Q: The target is an HD-GYP domain-containing protein from Clostridium argentinense: MNDIELHCIRVSYLAYNFAKYLNLAEREQFALKEAGALHDFGKLYIDRDILFKKETLNRNEIFIIKQHPILGYDVLKNIKIDSNVLRVILEHHERVDGSGYPNGLRNDEIFYMSKIISLCDSFDAMINIRCYKDKLTFIESMLEIENNLNHQFDEFYGLKFISFLKENKSKLIYM

The starting nanobody, numbered sequentially along its chain: EVQLVESGGGLVQAGGSLRLSCVASGIDISNEVLAWYRQPPGNERDWVATIFYDITVYADSVKGRFTVSRDNAKNTLYLQMNSLEPEDTATYYCWDLFNGIWGQGTLVTVSS

Predicted complex (target, then binder):
Amino acid sequence: MNDIELHCIRVSYLAYNFAKYLNLAEREQFALKEAGALHDFGKLYIDRDILFKKETLNRNEIFIIKQHPILGYDVLKNIKIDSNVLRVILEHHERVDGSGYPNGLRNDEIFYMSKIISLCDSFDAMINIRCYKDKLTFIESMLEIENNLNHQFDEFYGLKFISFLKENKSKLIYM
Amino acid sequence: EVQLVESGGGLVQAGGSLRLSCVASGIDISNEVLAWYRQPPGNERDWVATIFYDITVYADSVKGRFTVSRDNAKNTLYLQMNSLEPEDTATYYCWDLFNGIWGQGTLVTVSS
């Protein structure tokens, strides 16, 4: 669980600072900070043996993990939190080409804050969270984002995020 | 400055009970995501329970035995631990998600 907690803190930090870089209003900056912190809340409801499995996950285990956006949304919709944050929790694994989950939304259906959190979430996973062997370098992660514009990531926010990363490299490396 | 301070740990016999406290300062806990974690000797920190408003979530290993709660007037998070087992021996930490802040920990030892 420690890696998930640190991930959520880093995504919250990234989203907040990227929102400032974009000159979003203060209210939107705080919503993105909160969304970053909460995006993975649904993972609290996933079997720890599956969530922290070190071996390659099978198809059923992957399906179970993919439920966390729905699980988080369903639990948190009943309390008084920002509806924009709720939407990001549900959508943060949607892909602009419609290949994401849980609803298979396309670019024009995905909320812009979900597009922002998707970038922050993916970047943090690339540089901090081991998937198999090695983390990506800072430069490799920017290339991966660029290569996935209009497939995984919105092009406008993706290009802005790459610029944000370049301009803030020294600050972000020590994150 | 945000601080979290745990207390209430100690030595207890198997089957016994303890209540841990986590006093917060520098924040109002009523709107925070707060959690208890524990670190058994020689092991990694492990999630125990989370509270956010009236939502509570528990690790399977403690469900039915532990209860997380809070007193907003005292700005304090609690963990009531019942039916303690030797496997519950750990340093217990409170954590605040939105500020990313850990307490110093309080040691619970459950003797068989």
């Amino acid at each position: 669980m420690n890696d998930i907690e640190l991930h959520c803190i880093r995504v919250s930090y990234l989203a907040y600072n990227f929102a400032k870089y974009l000159n979003l209003a203060e209210r939107e900056q705080f919503a993105l900070k909160e969304a970053g912190a909460l995006h993975d809340f649904g993972k609290l409801y996933i079997d720890r043996d599956i969530l922290f499995k070190k071996e390659t996950l099978n198809r059923n285990e992957i399906f179970i993990i993919k439920q966390h956006p729905i699980l988080g949304y369903d639990v948190l919709k009943n309390i008084k939190i920002d509806s924009n944050v709720l939407r990001v929790i549900l959508e943060h694994h949607e892909r602009v080409d419609g290949s994401g989950y849980p609803n298979g939304l396309r670019n024009d259906e995905i909320f812009y804050m979900s597009k922002i959190i998707s970038l922050c979430d993916s970047f943090d996973a690339m540089i901090n969270i081991r998937c198999y062997k090695d983390k990506l370098t800072f430069i490799e992660s920017m290339l991966e984002i660029e290569n996935n514009l209009n497939h995984q990531f919105d092009e406008f926010y993706g290009l802005k995020f790459i610029s944000f990363l370049k301009e803030n490299k020294s600050k972000l490396i020590y994150m | 400055e945000v601080q979290l301070v745990e207390s209430g740990g100690g030595l207890v016999q198997a089957g016994g009970s303890l209540r841990l406290s986590c006093v917060a300062s520098g924040i109002d806990i009523s709107n925070e995501v707060l959690a208890w974690y524990r670190q058994p000797p020689g092991n990694e920190r492990d999630w125990v329970a989370t509270i956010f408003y009236d939502i509570t979530v528990y690790a399977d290993s403690v469900k039915g035995r532990f209860t997380v709660s809070r007193d907003n007037a005292k700005n304090t998070l609690y963990l009531q631990m019942n039916s303690l087992e030797p496997e519950d021996t750990a340093t217990y930490y409170c954590w605040d998600l939105f500020n990313g802040i850990w307490g110093q920990g309080t040691l619970v030892t459950v003797s068989s």

All structures and binding outcomes here are computed, and none is measured.

Are T50Y, F52Y and L97F, made together in the binder, worth it?

A: Probably not; binding is predicted to fall sharply. In the parent, CDR2 residue T50 touches target L44, and its neighbour F52 nestles among target L38, F41, L76, I79 and I81. L97 in CDR3 meets target A37. All three side chains grow, and the mutant has no reliable placement, so crowding is possible but no single cause can be identified.

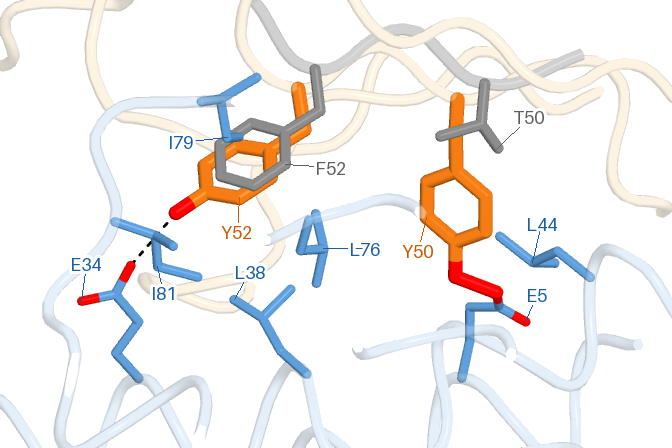
F52Y and T50Y near target E5, L38, L44 and I79, with old side chains gray, new ones orange and target residues blue. Dashes in these pictures mark polar contacts in a single prediction; a bond that most other predictions lack is treated as absent in the text.

Q: Should F52Y with L97F be avoided if T50 stays?

A: In this parent, yes; predicted binding drops steeply, again without a dependable pose. T50Y is therefore not needed for the loss. The added hydroxyl at 52 or the ring at 97 may fit poorly in these surroundings, but the pair cannot be separated.

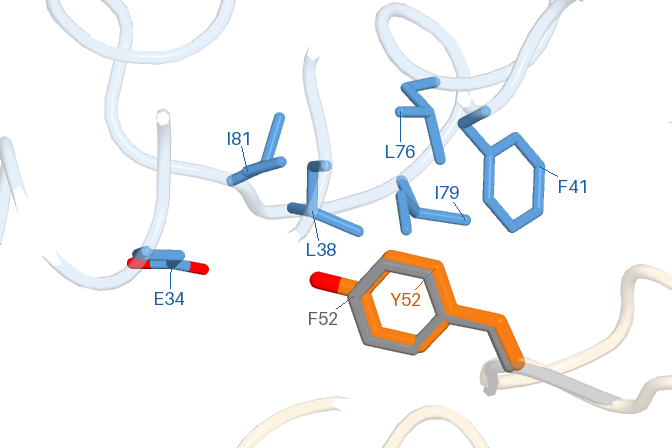
F52Y beside target L38, F41, L76, I79 and I81.

Q: Do T50F, Y53E and W95H give the target a stronger partner than the parent?

A: No, a much weaker one is predicted, with no trustworthy bound arrangement. Besides enlarging 50, this mutant puts a charge where CDR2 residue Y53 lies against target I79, and shrinks W95 in CDR3, which covers target E5 and I9. Glutamate beside a greasy side chain could be costly, though any of the substitutions may contribute.

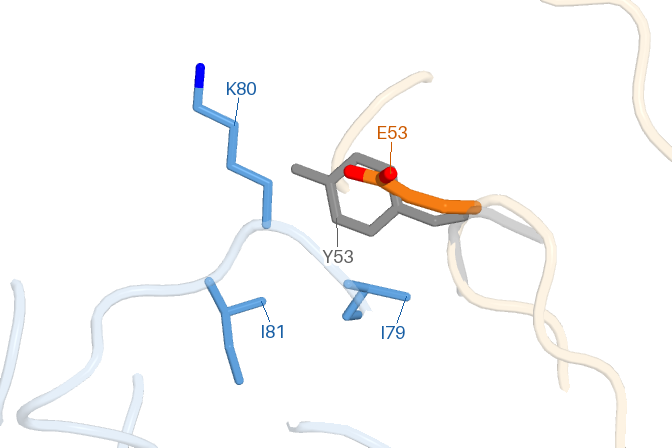
Y53E, laid onto the parent's pose, near target I79, K80 and I81.

Q: V33L, T50Y and W95I: good idea or bad idea for binding?

A: Good idea; predicted affinity rises, and this becomes the parent. In CDR1, V33 only grazes target L38 and F41, whereas the longer leucine rests against both and reaches A37. Y50 keeps the contact with target L44, while I95 hardly reaches the E5 and I9 that tryptophan covered.

Elsewhere, framework R45 gains a salt bridge to target E5, binder Y53 reaches target I81, and binder V57 reaches target F41. Binder L97 leaves target A37. Fuller hydrophobic packing plausibly helps, but the credit belongs to the set.

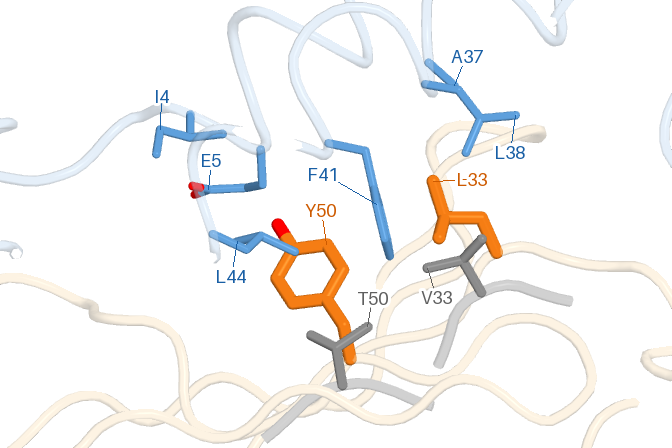
V33L and T50Y with target E5, A37, L38, F41 and L44.

Q: Is I55F worth trying?

A: Probably not; a large loss of binding is predicted. In the parent, I55 of CDR2 sits among target F41, V75, L76 and I79. The mutant cannot be placed with confidence. Phenylalanine is also hydrophobic, so the likely trouble is a broad, rigid ring in a space suited to an aliphatic chain.

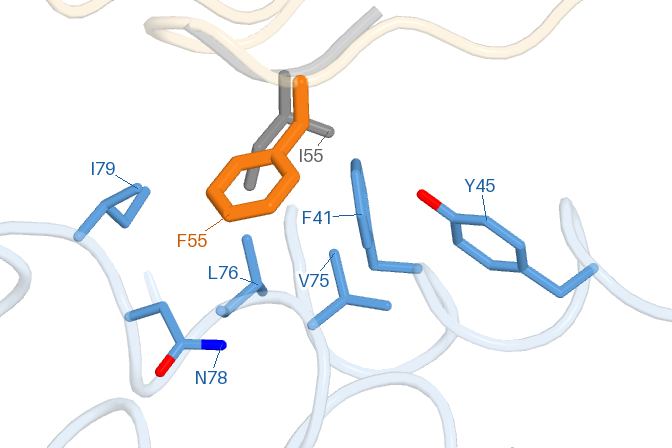
I55F among target F41, V75, L76 and I79.

Q: Should Y50M be avoided?

A: Yes, modelled binding drops heavily. Methionine still touches target L44, but binder L33 loses target A37 and F41, and binder I55 also loses F41. This suggests that the tyrosine supports the packing around it in a way a flexible chain does not.

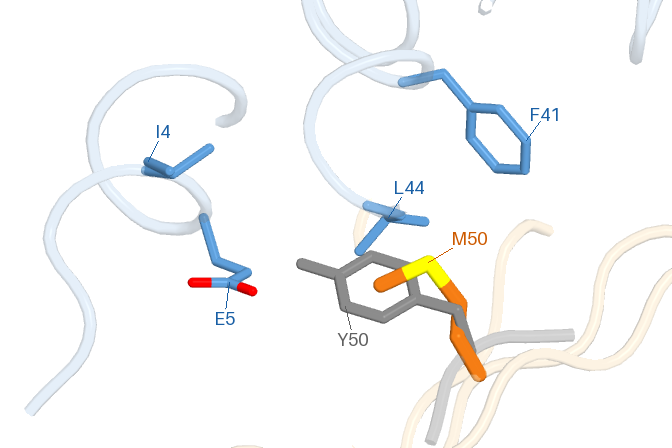
Y50M near target I4, E5, F41 and L44.

Q: Does V57I make a stronger partner?

A: No, a far weaker one is predicted. At this CDR2 position, isoleucine touches target F41, L44 and Y45 just as valine does, while binder L33 loses target A37. The extra carbon may nudge the binder out of place, but the contacts do not explain so large a drop.

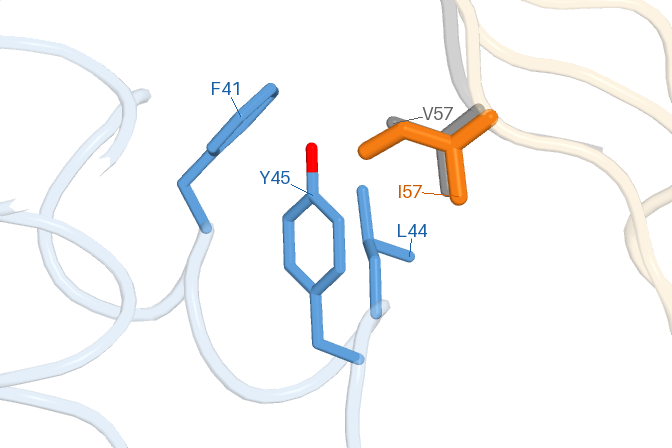
V57I against target F41, L44 and Y45.

Q: I55V with V57Y: good idea or bad?

A: Bad idea; predicted binding falls steeply, and no convincing pose emerges. Valine shortens the side chain facing target F41, V75, L76 and I79, while tyrosine adds bulk against target F41, L44 and Y45. A gap at one site or crowding at the other could be responsible.

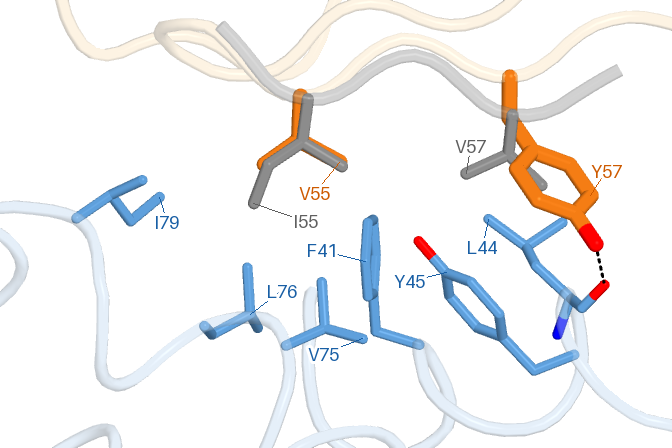
I55V and V57Y with target F41, L44, Y45, V75, L76 and I79.

Q: Are L33A, L97I and F98K worth it?

A: Probably not; binding is expected to be much weaker, and the mutant's position is uncertain. Alanine removes most of the side chain touching target A37, L38 and F41. Isoleucine reshapes 97, which in this parent meets target E5 and I9. Lysine replaces the CDR3 ring lying along target E34, A37 and L38. Lost hydrophobic surface is a reasonable explanation, though the shares are unknown.

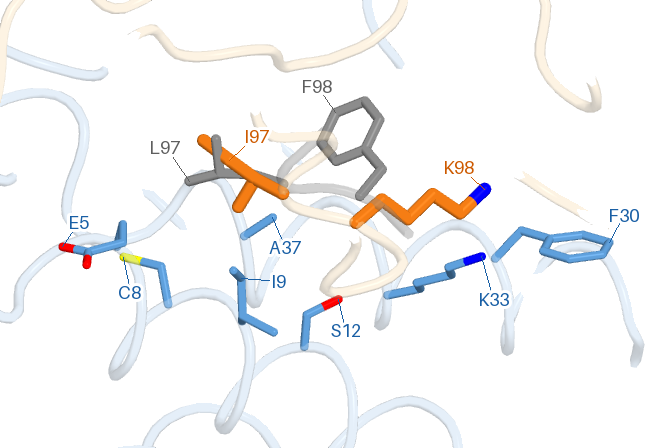
F98K and L97I, laid onto the parent's pose, near target E5, I9, K33 and A37.

Q: Should F52Y with I55L be avoided?

A: No, the pair is predicted to boost binding, and it is carried forward. Y52 keeps target L38, L76 and I81 but gives up I79. L55 keeps target F41, V75 and I79 but gives up L76. No new contact explains the gain, though the two may share the patch more comfortably. F52Y appeared in weaker mutants earlier, so its effect seems to depend on the accompanying residues.

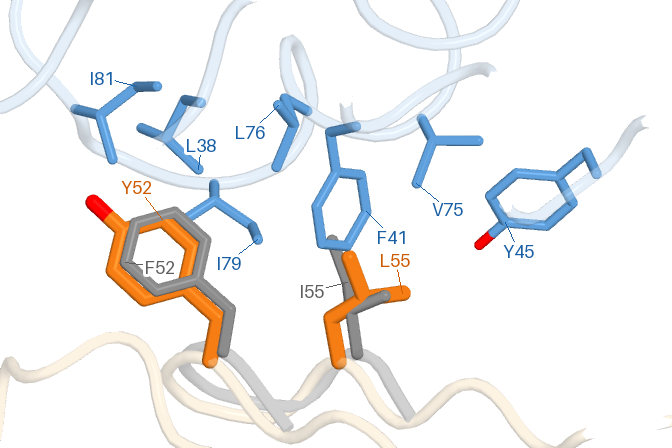
I55L and F52Y with target L38, F41, V75, L76, I79 and I81.

Q: Does I95Y give the target a stronger partner?

A: No, the prediction is a much weaker one, with no settled pose. I95 only brushes target E5 and I9, so a larger residue might seem useful. Tryptophan fitted here in the starting design, however, so size alone is a poor explanation. The surroundings may have changed enough to disfavor a ring.

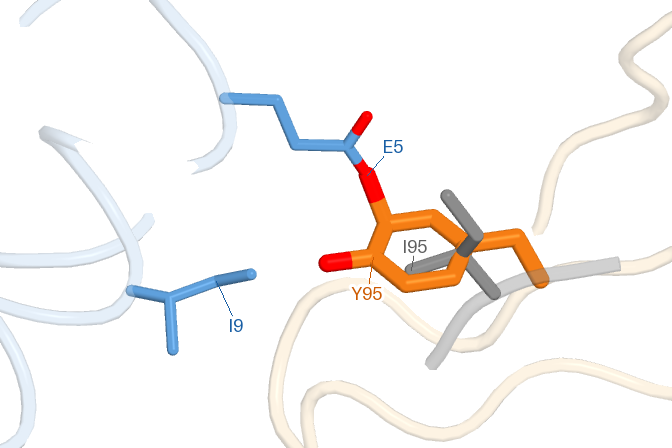
I95Y near target E5 and I9.

Q: Y52F with V57M: good idea or bad?

A: Bad idea; computed binding drops sharply, and the placement becomes unreliable. Position 52 loses its hydroxyl beside target L38, L76 and I81, and 57 gains a longer chain beside target F41, L44 and Y45. Phenylalanine served at 52 in earlier parents, while each enlargement of 57 has accompanied a loss. That casts suspicion on methionine without isolating it.

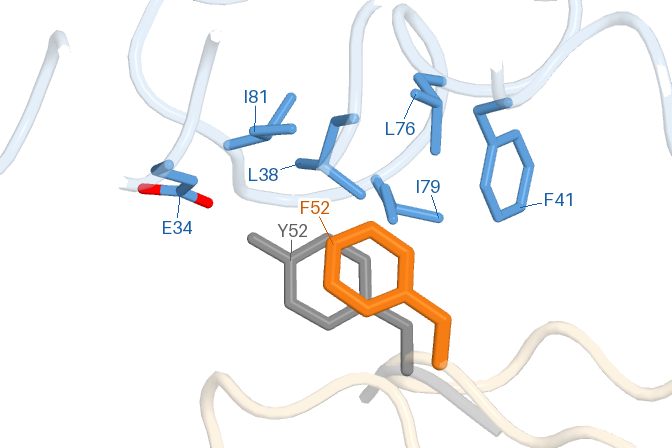
Y52F beside target L38, F41, L76, I79 and I81.

Q: Is L97F worth it on its own?

A: Probably, yes. A gain in binding is predicted, and this mutant becomes the parent. Leucine at this stage touches only target E5, whereas phenylalanine also reaches I9. Framework Y37 loses its hydrogen bond to target E5, but the added nonpolar contact apparently outweighs that. The same substitution belonged to weaker mutants of the starting design, again pointing to context.

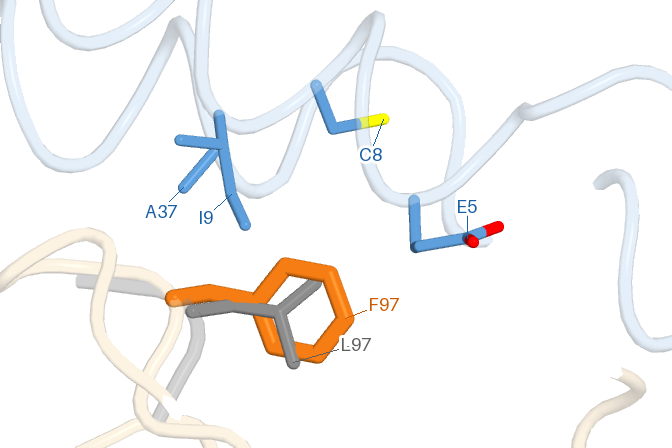
L97F with target E5, C8, I9 and A37.

Q: Should the combination of F97L, F98Y and G100R be avoided?

A: Yes, predicted binding falls a long way, leaving no credible pose. F97L undoes the preceding gain at target E5 and I9. F98Y adds a hydroxyl to the ring against target E34, A37 and L38. G100R puts a long, charged chain where a CDR3 glycine skims target I9, and may also restrict the loop. Their individual effects are unresolved.

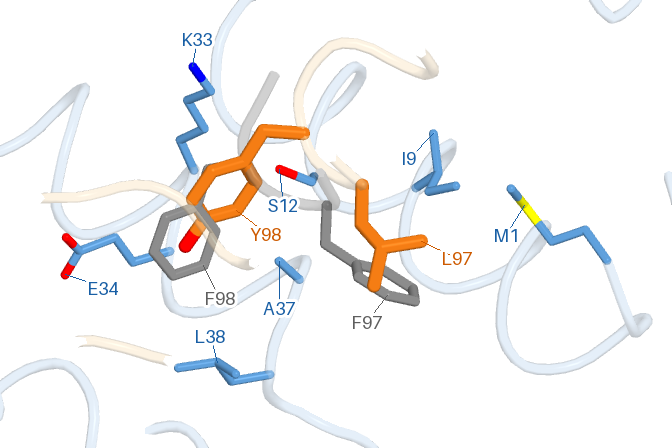
F98Y and F97L with target I9, K33, E34, A37 and L38.

Q: Does I95N make a stronger partner?

A: No, a far weaker one is expected. Asparagine trades faint contact with target E5 and I9 for faint contact with M1. Binder Y37 and Y50 gain hydrogen bonds to target E5, and Y37 touches M1. But binder L33 loses target A37 and L38, and the salt bridge from binder R45 to target E5 disappears. Isoleucine may help position its neighbours, and the new hydrogen bonds do not appear to compensate.

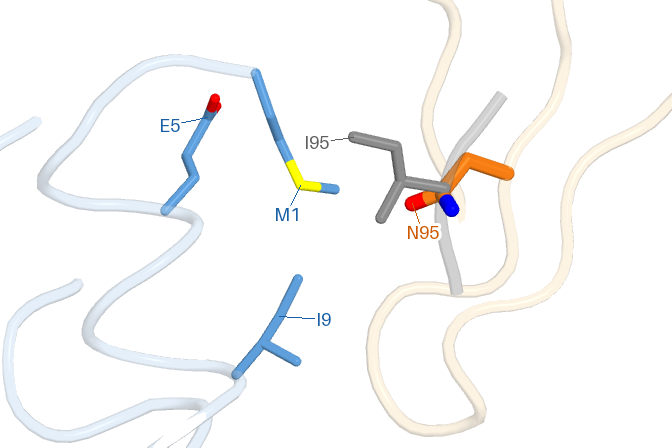
I95N near target M1, E5 and I9.

Q: Y50I with F98T: good idea or bad?

A: Bad idea; predicted affinity drops greatly. I50 still meets target L44, but T98 touches target K33 in place of the E34, A37 and L38 that phenylalanine covered. Binder Y52 gains a hydrogen bond to target E34. Losing either aromatic ring could outweigh that bond.

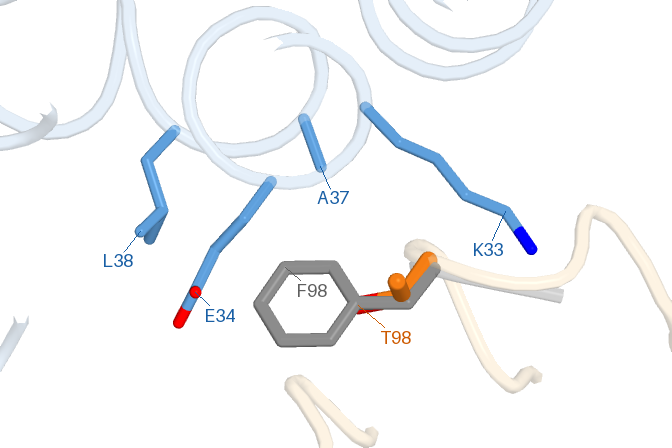
F98T near target K33, E34, A37 and L38.

Q: Which design comes out best?

A: The one carrying V33L, T50Y, F52Y, I55L, W95I and L97F. It has a confidently modelled interface and is predicted to bind far better than the start.

Its sequence is: EVQLVESGGGLVQAGGSLRLSCVASGIDISNELLAWYRQPPGNERDWVAYIYYDLTVYADSVKGRFTVSRDNAKNTLYLQMNSLEPEDTATYYCIDFFNGIWGQGTLVTVSS

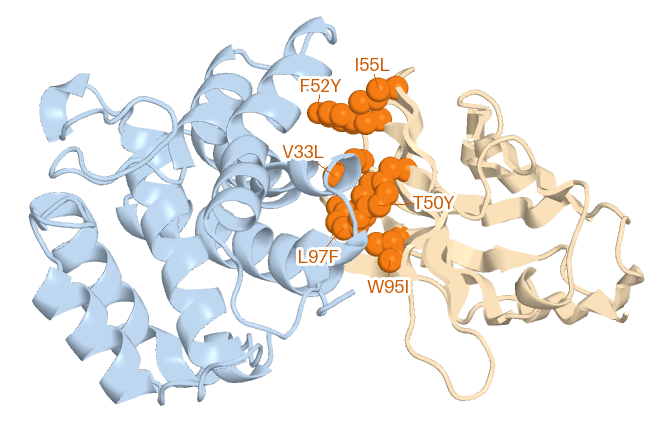
The final complex, with the target pale blue, the binder pale orange and side chains that differ from the start as orange spheres.

Q: What does this target want from a binder?

A: The predictions favor closely fitted hydrophobic side chains over its largely helical surface. Binder L33 and aromatic F98 cover target A37 and L38, with L33 extending to F41. Binder Y52, Y53 and aliphatic L55 share the patch around target V75, L76, I79 and I81. Binder W47, aromatic Y50 and small V57 surround target L44. Binder F97 reaches target E5 and I9, with nonpolar I95 nearby and framework W102 against target L6. Salt bridges join binder R45 to target E5 and binder D46 to target R48.

In this setting, the predictions disfavor a ring at 55, anything larger than valine at 57, tyrosine or asparagine at 95, and giving up the ring at 50. Replacing F98 also looks unpromising, though that occurs only in combinations. Extra hydrogen bonds do not rescue mutants that lose packing, and substitutions at 50, 52 and 97 are best judged together with their neighbours.